# Editing a minibinder against a type III secretion effector

The target was a type III secretion effector protein from Pseudomonadota, possibly a single domain of it.

Target sequence: MTPQGLKAKAETPLTKYPHKNQDIRLAREIMKRPDLLKALDRDGRTGGLDAQISRQNIYDVIRSDNPLKYKDDEQLAKDMLKNFNQLKGSFWSKDIKVADLNARAQRPLTGNPHRDQLTHLAREVFNRSNLLQQMDNVASPDYDGRISKRGLKKLSH

Starting binder, 65 residues: MSRRERIGVVLAIAYMLANGVDPRRIARMLERAGNTQEEMMRLFDMAFDYLDDLEEALEEEEEEQ

This is the structural model for those sequences.
């Protein structure tokens, strides 16, 4: 359904037959919501659904007890950048090692707010296998288990 | 929430999903609006059902061409 098709449907006069009016009434309800109308300018209004988070994945997100659960992938990449030096651990390392991030995700919470925030971040990134793969892949095409600062910048825009 | 308000919310969720809005952002908005976890899952369920029905109808139109 295009924005022009939606507007044309909403402007259609109601018929004598209430059941035939359902589409018209639905279109009129949608037209009352300006934020929804602005989003109708997006190309591929239904075509992006299969590329998005599955139904089961959002249910699992809602049930999660991780405080970072509602952050999208861009926001998590920004959080990784913000804490890059601490996540890479070694002053001599240039990249975050995926193995070190995994080890951090396995740590029990300590009660220290900053350390526990990093634990939650590592746990949430490891819960998102596609994001983790992109972080590794952007850093190296060979999947060498490293996450670079440049790769995180590319994912965080 | 009234029936009309619920229908409007479900349509807004469906529209945002169809346009590639991250469902996590949608869920955060619903939670801040006072919805429980069960209410949010039901709203998403209805939105996904609506999109499934719409996708099926569009596939039928393409087959007729």
């Amino acid at each position: 359904m295009t924005p022009q098709g939606l507007k044309a449907k909403a402007e259609t006069p109601l018929t004598k037959y209430p059941h035939k009016n359902q589409d018209i009434r639905l279109a009129r309800e949608i037209m009352k919501r300006p934020d929804l109308l602005k989003a109708l300018d997006r190309d591929g209004r239904t075509g992006g659904l299969d590329a998005q988070i599955s139904r089961q994945n959002i249910y699992d997100v809602i049930r999660s007890d991780n405080p970072l659960k509602y952050k999208d992938d861009e926001q998590l990449a920004k959080d990784m950048l913000k804490n890059f030096n601490q996540l890479k651990g070694s002053f001599w390392s240039k990249d975050i090692k995926v193995a070190d991030l995994n080890a951090r995700a396995q740590r029990p919470l300590t009660g220290n707010p900053h350390r526990d925030q990093l634990t939650h971040l590592a746990r949430e990134v490891f819960n998102r296998s596609n994001l983790l793969q992109q972080m590794d892949n952007v850093a190296s095409p060979d999947y060498d288990g490293r996450i670079s600062k440049r790769g995180l910048k590319k994912l965080s825009h | 929430m009234s029936r009309r308000e619920r229908i409007g919310v479900v349509l807004a969720i469906a529209y945002m999903l169809a346009n590639g809005v991250d469902p996590r952002r949608i869920a955060r908005m619903l939670e801040r609006a006072g919805n429980t976890q069960e209410e949010m899952m039901r709203l998403f369920d209805m939105a996904f059902d609506y999109l499934d029905d719409l996708e099926e109808a569009l596939e039928e139109e393409e087959e007729e061409q």

The site offered hydrophobic side chains (L26, I30, L36, L40, I58, I62), aromatics (Y59, Y70) and charges (R33, R55, D72, D73). The binder met it with three helices and a loop.

All structures were predicted, and every effect came from comparing models, not from measurement. Each variant was compared with the parent, the best design up to that point. Edits always name binder residues.

## E31Q/M41D

In the E31Q/M41D variant, predicted recognition of the target was far poorer than in the parent. No reliable pose emerged. The binder's E31 had hydrogen-bonded to target Y70, and its M41 had lain against target Y59, I62 and R63. Burying a carboxylate there may have been costly.

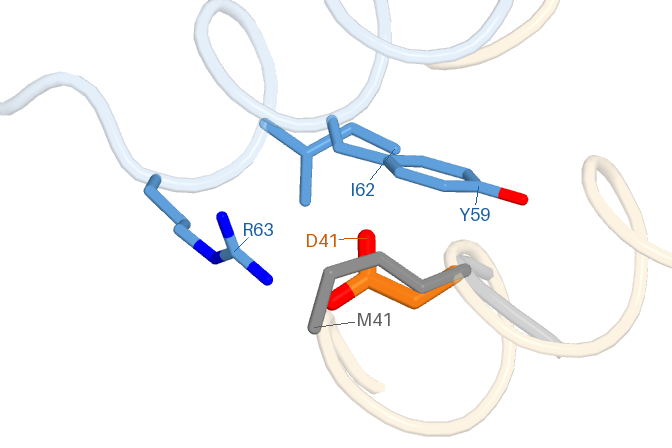
M41D overlaid on the earlier pose near target Y59, I62 and R63, with the old side chain gray, the new orange and target residues blue. The close-ups each come from a single predicted structure, whose polar contacts are dashed; the discussion ignores those that don't recur across predictions.

## R24Q/D45E

R24Q/D45E was expected to weaken the complex greatly. The model could not place the binder with confidence. R24 in helix 2 had paired with target D73, and D45 in helix 3 with target R55. Neutralizing one and lengthening the other plausibly disturbed both salt bridges.

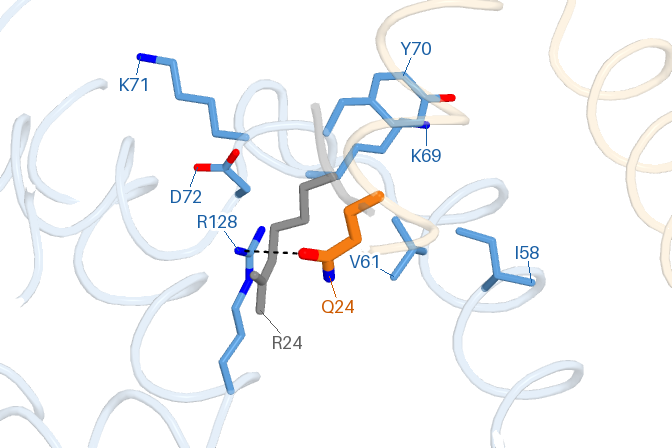
R24Q near target V61, Y70, D72 and R128.

## A27Q/F48Y

With A27Q/F48Y in place, the binder was predicted to fall far short of the parent. Its pose was again uncertain. The binder's A27 had touched target Y70, and its F48 target R55 and I58. Both edits added polar bulk, perhaps where there was no room.

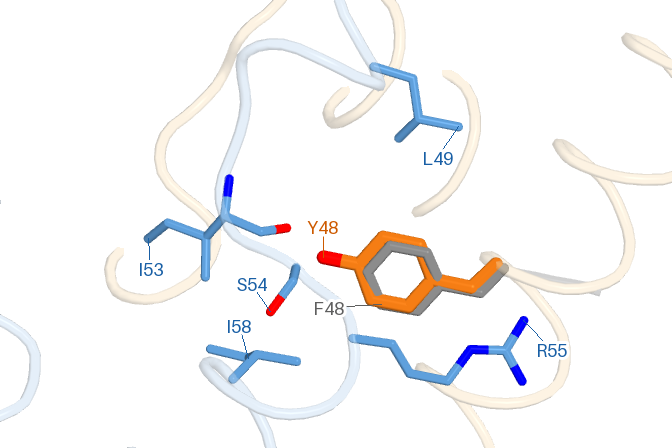
F48Y overlaid on the earlier pose near target I53, R55 and I58.

## M29Q/Q37H

With M29Q/Q37H in place, modelled binding was stronger than for the parent. In helix 2, M29 had lacked a steady partner, whereas Q29 reached target D35, K38 and A39, a largely charged patch that may suit an amide. H37 still touched target I62 but lost the glutamine's hydrogen bond to its backbone.

The pose shifted, bringing binder V9, Y15 and M16 against target R33, A27 and I30, respectively. Neither edit was tested alone, and both were carried forward.

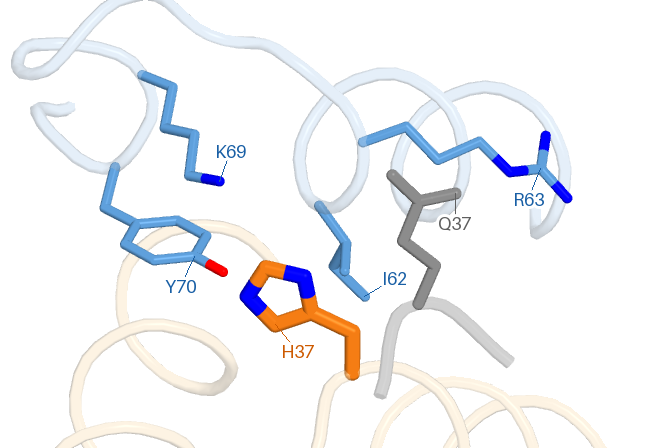
Q37H near target I62, R63 and Y70.

## D22N/M41A

In the D22N/M41A variant, predicted recognition about equalled the parent's. The binder's loop still hydrogen-bonded to target T46. A41 kept target Y59 but lost I62, so the methionine seemed dispensable in this pairing. Binder R24 traded target D73 for E124. The parent was retained.

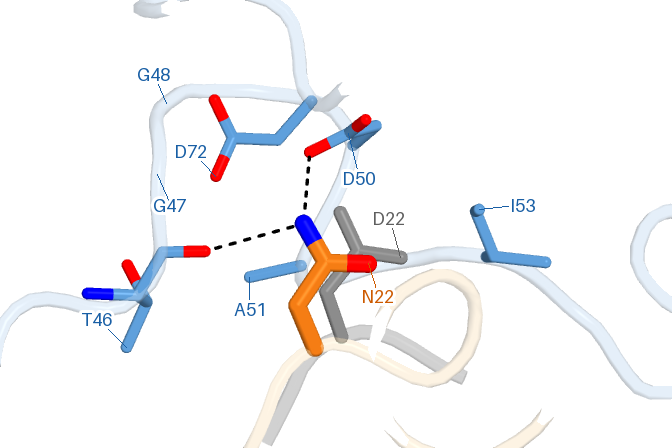
D22N near target T46, G47 and D72.

## E5D/V10A

E5D/V10A was expected to strengthen the complex. In helix 1, E5 had made a backbone hydrogen bond with target R33, and the shorter D5 formed a salt bridge with it. Binder position 10 had no steady contact before or after. The new charge pair was a plausible cause, though not isolated. This variant became the parent.

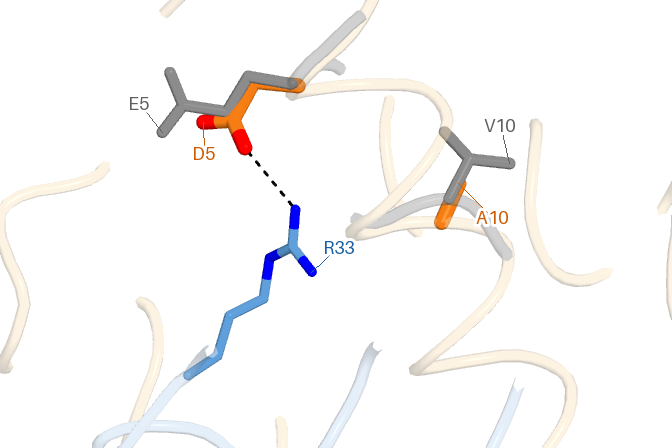
E5D and V10A with target R33.

## D45L/E61V

With D45L/E61V in place, the binder was predicted to underperform the parent. Leucine could not replace D45's salt bridge with target R55, and binder D49 lost its bridge to that arginine too. V61 gave up the glutamate's contact with target K20. Removing a like charge near target D23 apparently did not compensate.

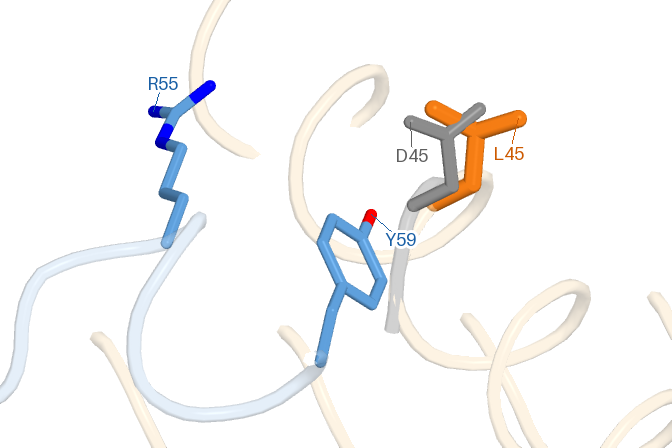
D45L near target R55 and Y59.

## Y15F/R24Q

With Y15F/R24Q in place, modelled binding was far weaker than for the parent. F15 kept most of the tyrosine's contacts, losing only target A27. Q24 lost target V61, Y70, R128 and the D73 salt bridge, touching I58 instead. Both R24Q variants had now fared very poorly, suggesting that the arginine mattered, although it was never changed alone.

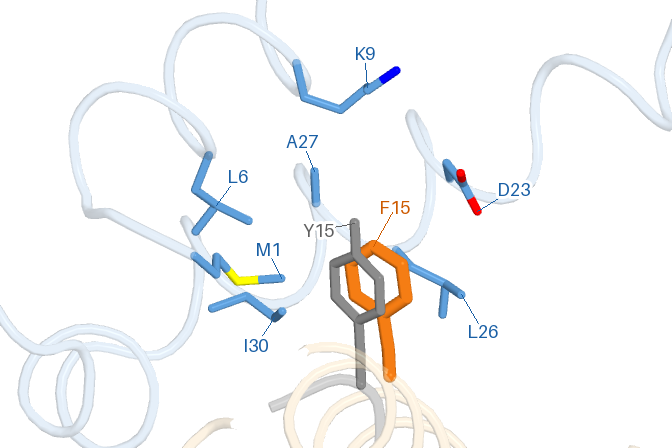
Y15F near target M1, D23, L26, A27 and I30.

## A12K/V21I

In the A12K/V21I variant, predicted recognition was poorer than in the parent. A12 in helix 1 had sat against target E29 and I30. Lysine made no steady contact despite the nearby acid, and the pose shifted, perhaps for lack of space. In the loop, I21 lost the valine's faint contacts with target A39, L40 and T46.

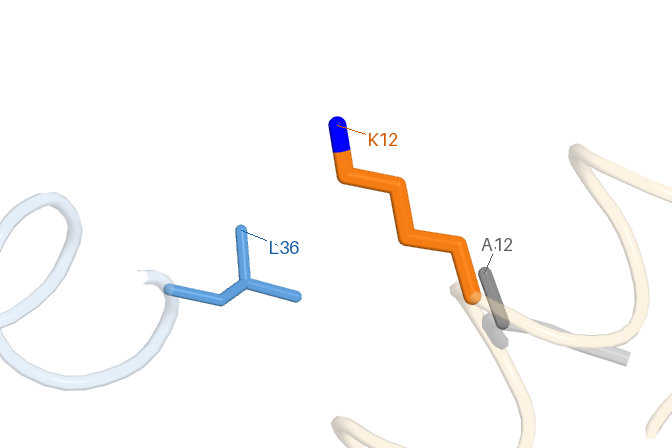
A12K near target L36, with the old binder overlaid on the new pose.

## R28K/Q29D

R28K/Q29D was expected to weaken the complex. K28 still lay against target Y70, but D29 lost target D35, K38 and A39, possibly repelled by D35. As the pose moved, binder V9 and A12 lost their partners too.

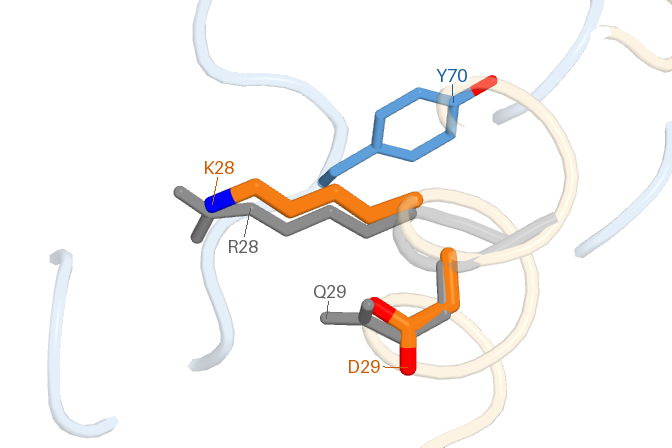
R28K and Q29D with target Y70, the old binder overlaid on the new pose.

## Y15K/M40P

With Y15K/M40P in place, the binder was predicted to trail the parent badly. Y15 had covered target M1, D23, L26, A27 and I30, whereas lysine only grazed target L37 in a shifted pose. P40 kept little of the methionine's contact with target I62. Losing a broad ring and putting proline into helix 3 could each have contributed.

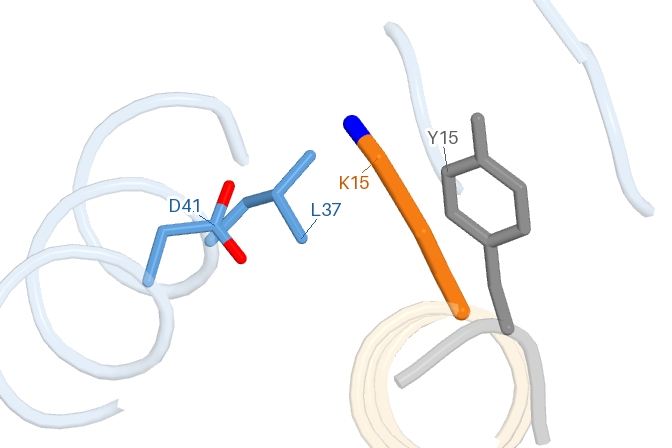
Y15K near target L37 and D41, with the old binder overlaid on the new pose.

## F44M/D45E

With F44M/D45E in place, modelled binding was weaker than for the parent. F44 had spanned target I58 and I62, while methionine reached only I58. E45 kept the charge yet merely brushed target R55 and Y59, suggesting that aspartate's length mattered as well.

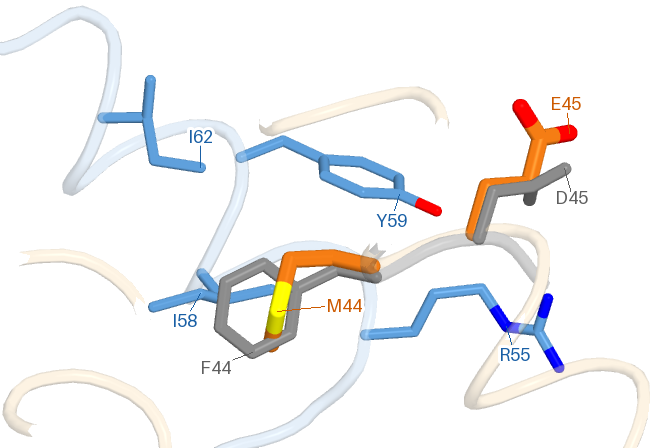
F44M and D45E near target R55, I58, Y59 and I62.

## D5N/F44A

In the D5N/F44A variant, predicted recognition was far poorer than in the parent. Neutral N5 lost the salt bridge with target R33. A44 left both target isoleucines and touched Y59 as the pose shifted. Alanine was probably too small to replace the ring.

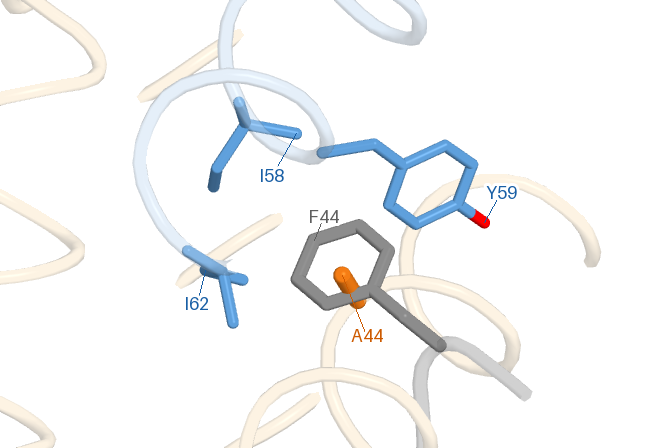
F44A near target I58, Y59 and I62.

## M16Y/E61W

M16Y/E61W was expected to weaken the complex greatly. M16 in helix 1 had nestled among target I30, L36 and L40, where a rigid tyrosine may not have fitted: Y16 had no steady contact. W61 exchanged target K20 for M1 and K9, and the binder moved.

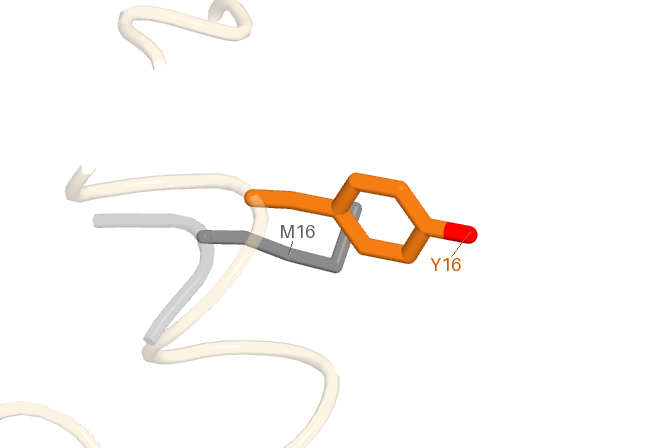
M16Y, with the old binder overlaid on the new pose and no target residue close enough to draw.

## V9I/L11V

With V9I/L11V in place, the binder was predicted to underperform the parent. I9 lost the valine's contact with target R33, although V11 met target L26 more fully than leucine had. The pose shifted and binder A12 lost target E29 and I30, suggesting that helix 1 was sensitive to small changes of shape.

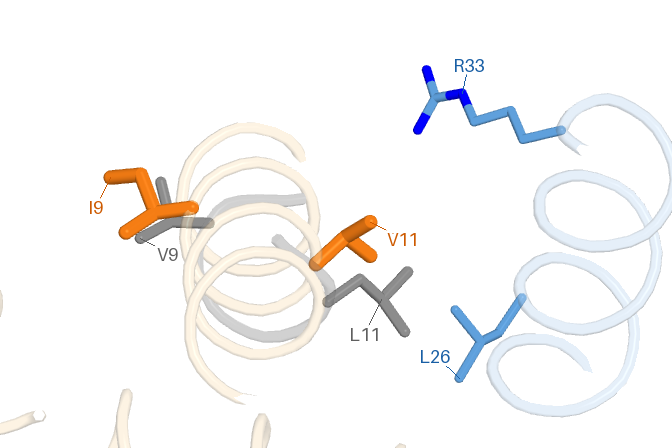
V9I and L11V near target L26 and R33, with the old binder overlaid on the new pose.

## A12V/Q29H

With A12V/Q29H in place, modelled binding was weaker than for the parent. V12 kept target I30 and swapped E29 for L36, but binder Y15 and M16 lost contacts, as if the added bulk had nudged helix 1. H29 retained only a faint touch on target A39.

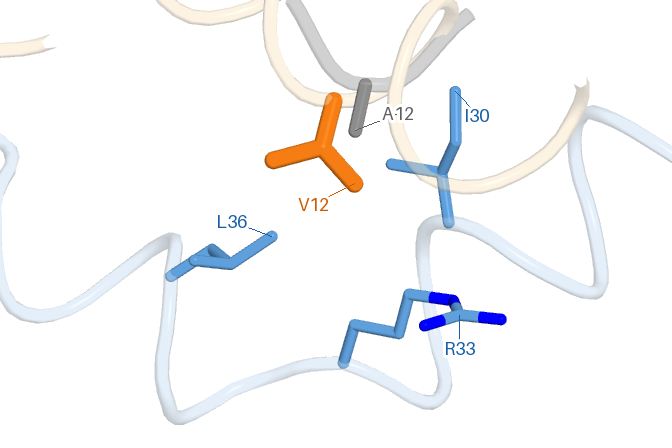
A12V near target I30, R33 and L36, with the old binder overlaid on the new pose.

## E31D/E61S

In the E31D/E61S variant, predicted recognition was far poorer than in the parent. D31 preserved the hydrogen bond and packing with target Y70, while S61 lost target K20. The pose shifted and binder Y15 left target D23 and L26. The local changes did not readily explain so large a drop.

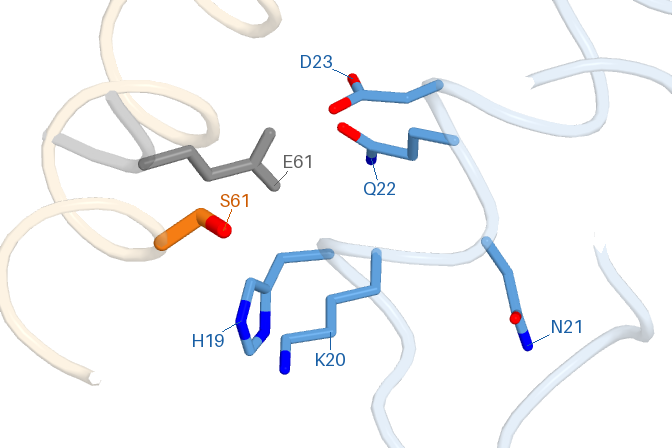
E61S near target K20, Q22 and D23.

## The final design and what the target wants

The best design was E5D/V10A/M29Q/Q37H, predicted to bind far better than the start, with a confidently modelled interface.

Final sequence: MSRRDRIGVALAIAYMLANGVDPRRIARQLERAGNTHEEMMRLFDMAFDYLDDLEEALEEEEEEQ

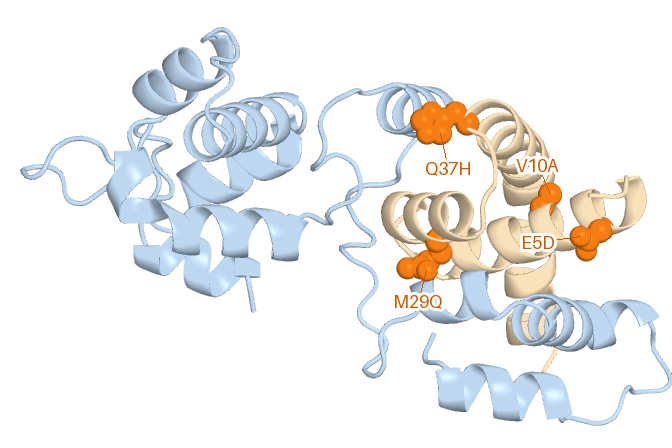
The final complex, target pale blue and binder pale orange, with side chains changed from the start as orange spheres.

Because edits came in pairs, preferences at single positions remained inferences. In helix 1, the predictions favored aspartate at 5 and valine at 9 against target R33, a small alanine at 12, an aromatic ring at 15 over target L26 and I30, and flexible methionine at 16.

In helix 2, they favored arginine at 24 near target D73 and Y70, and glutamine at 29 beside target D35 and K38. In helix 3, they favored phenylalanine at 44 across target I58 and I62, aspartates at 45 and 49 for target R55, and glutamate at 61 near target K20.

Variants fared worse in the models when they added bulk at binder positions 12, 16, 27 or 48, put an acid at 29 or 41, removed the charge at 5, 24, 45 or 61, or placed proline in helix 3.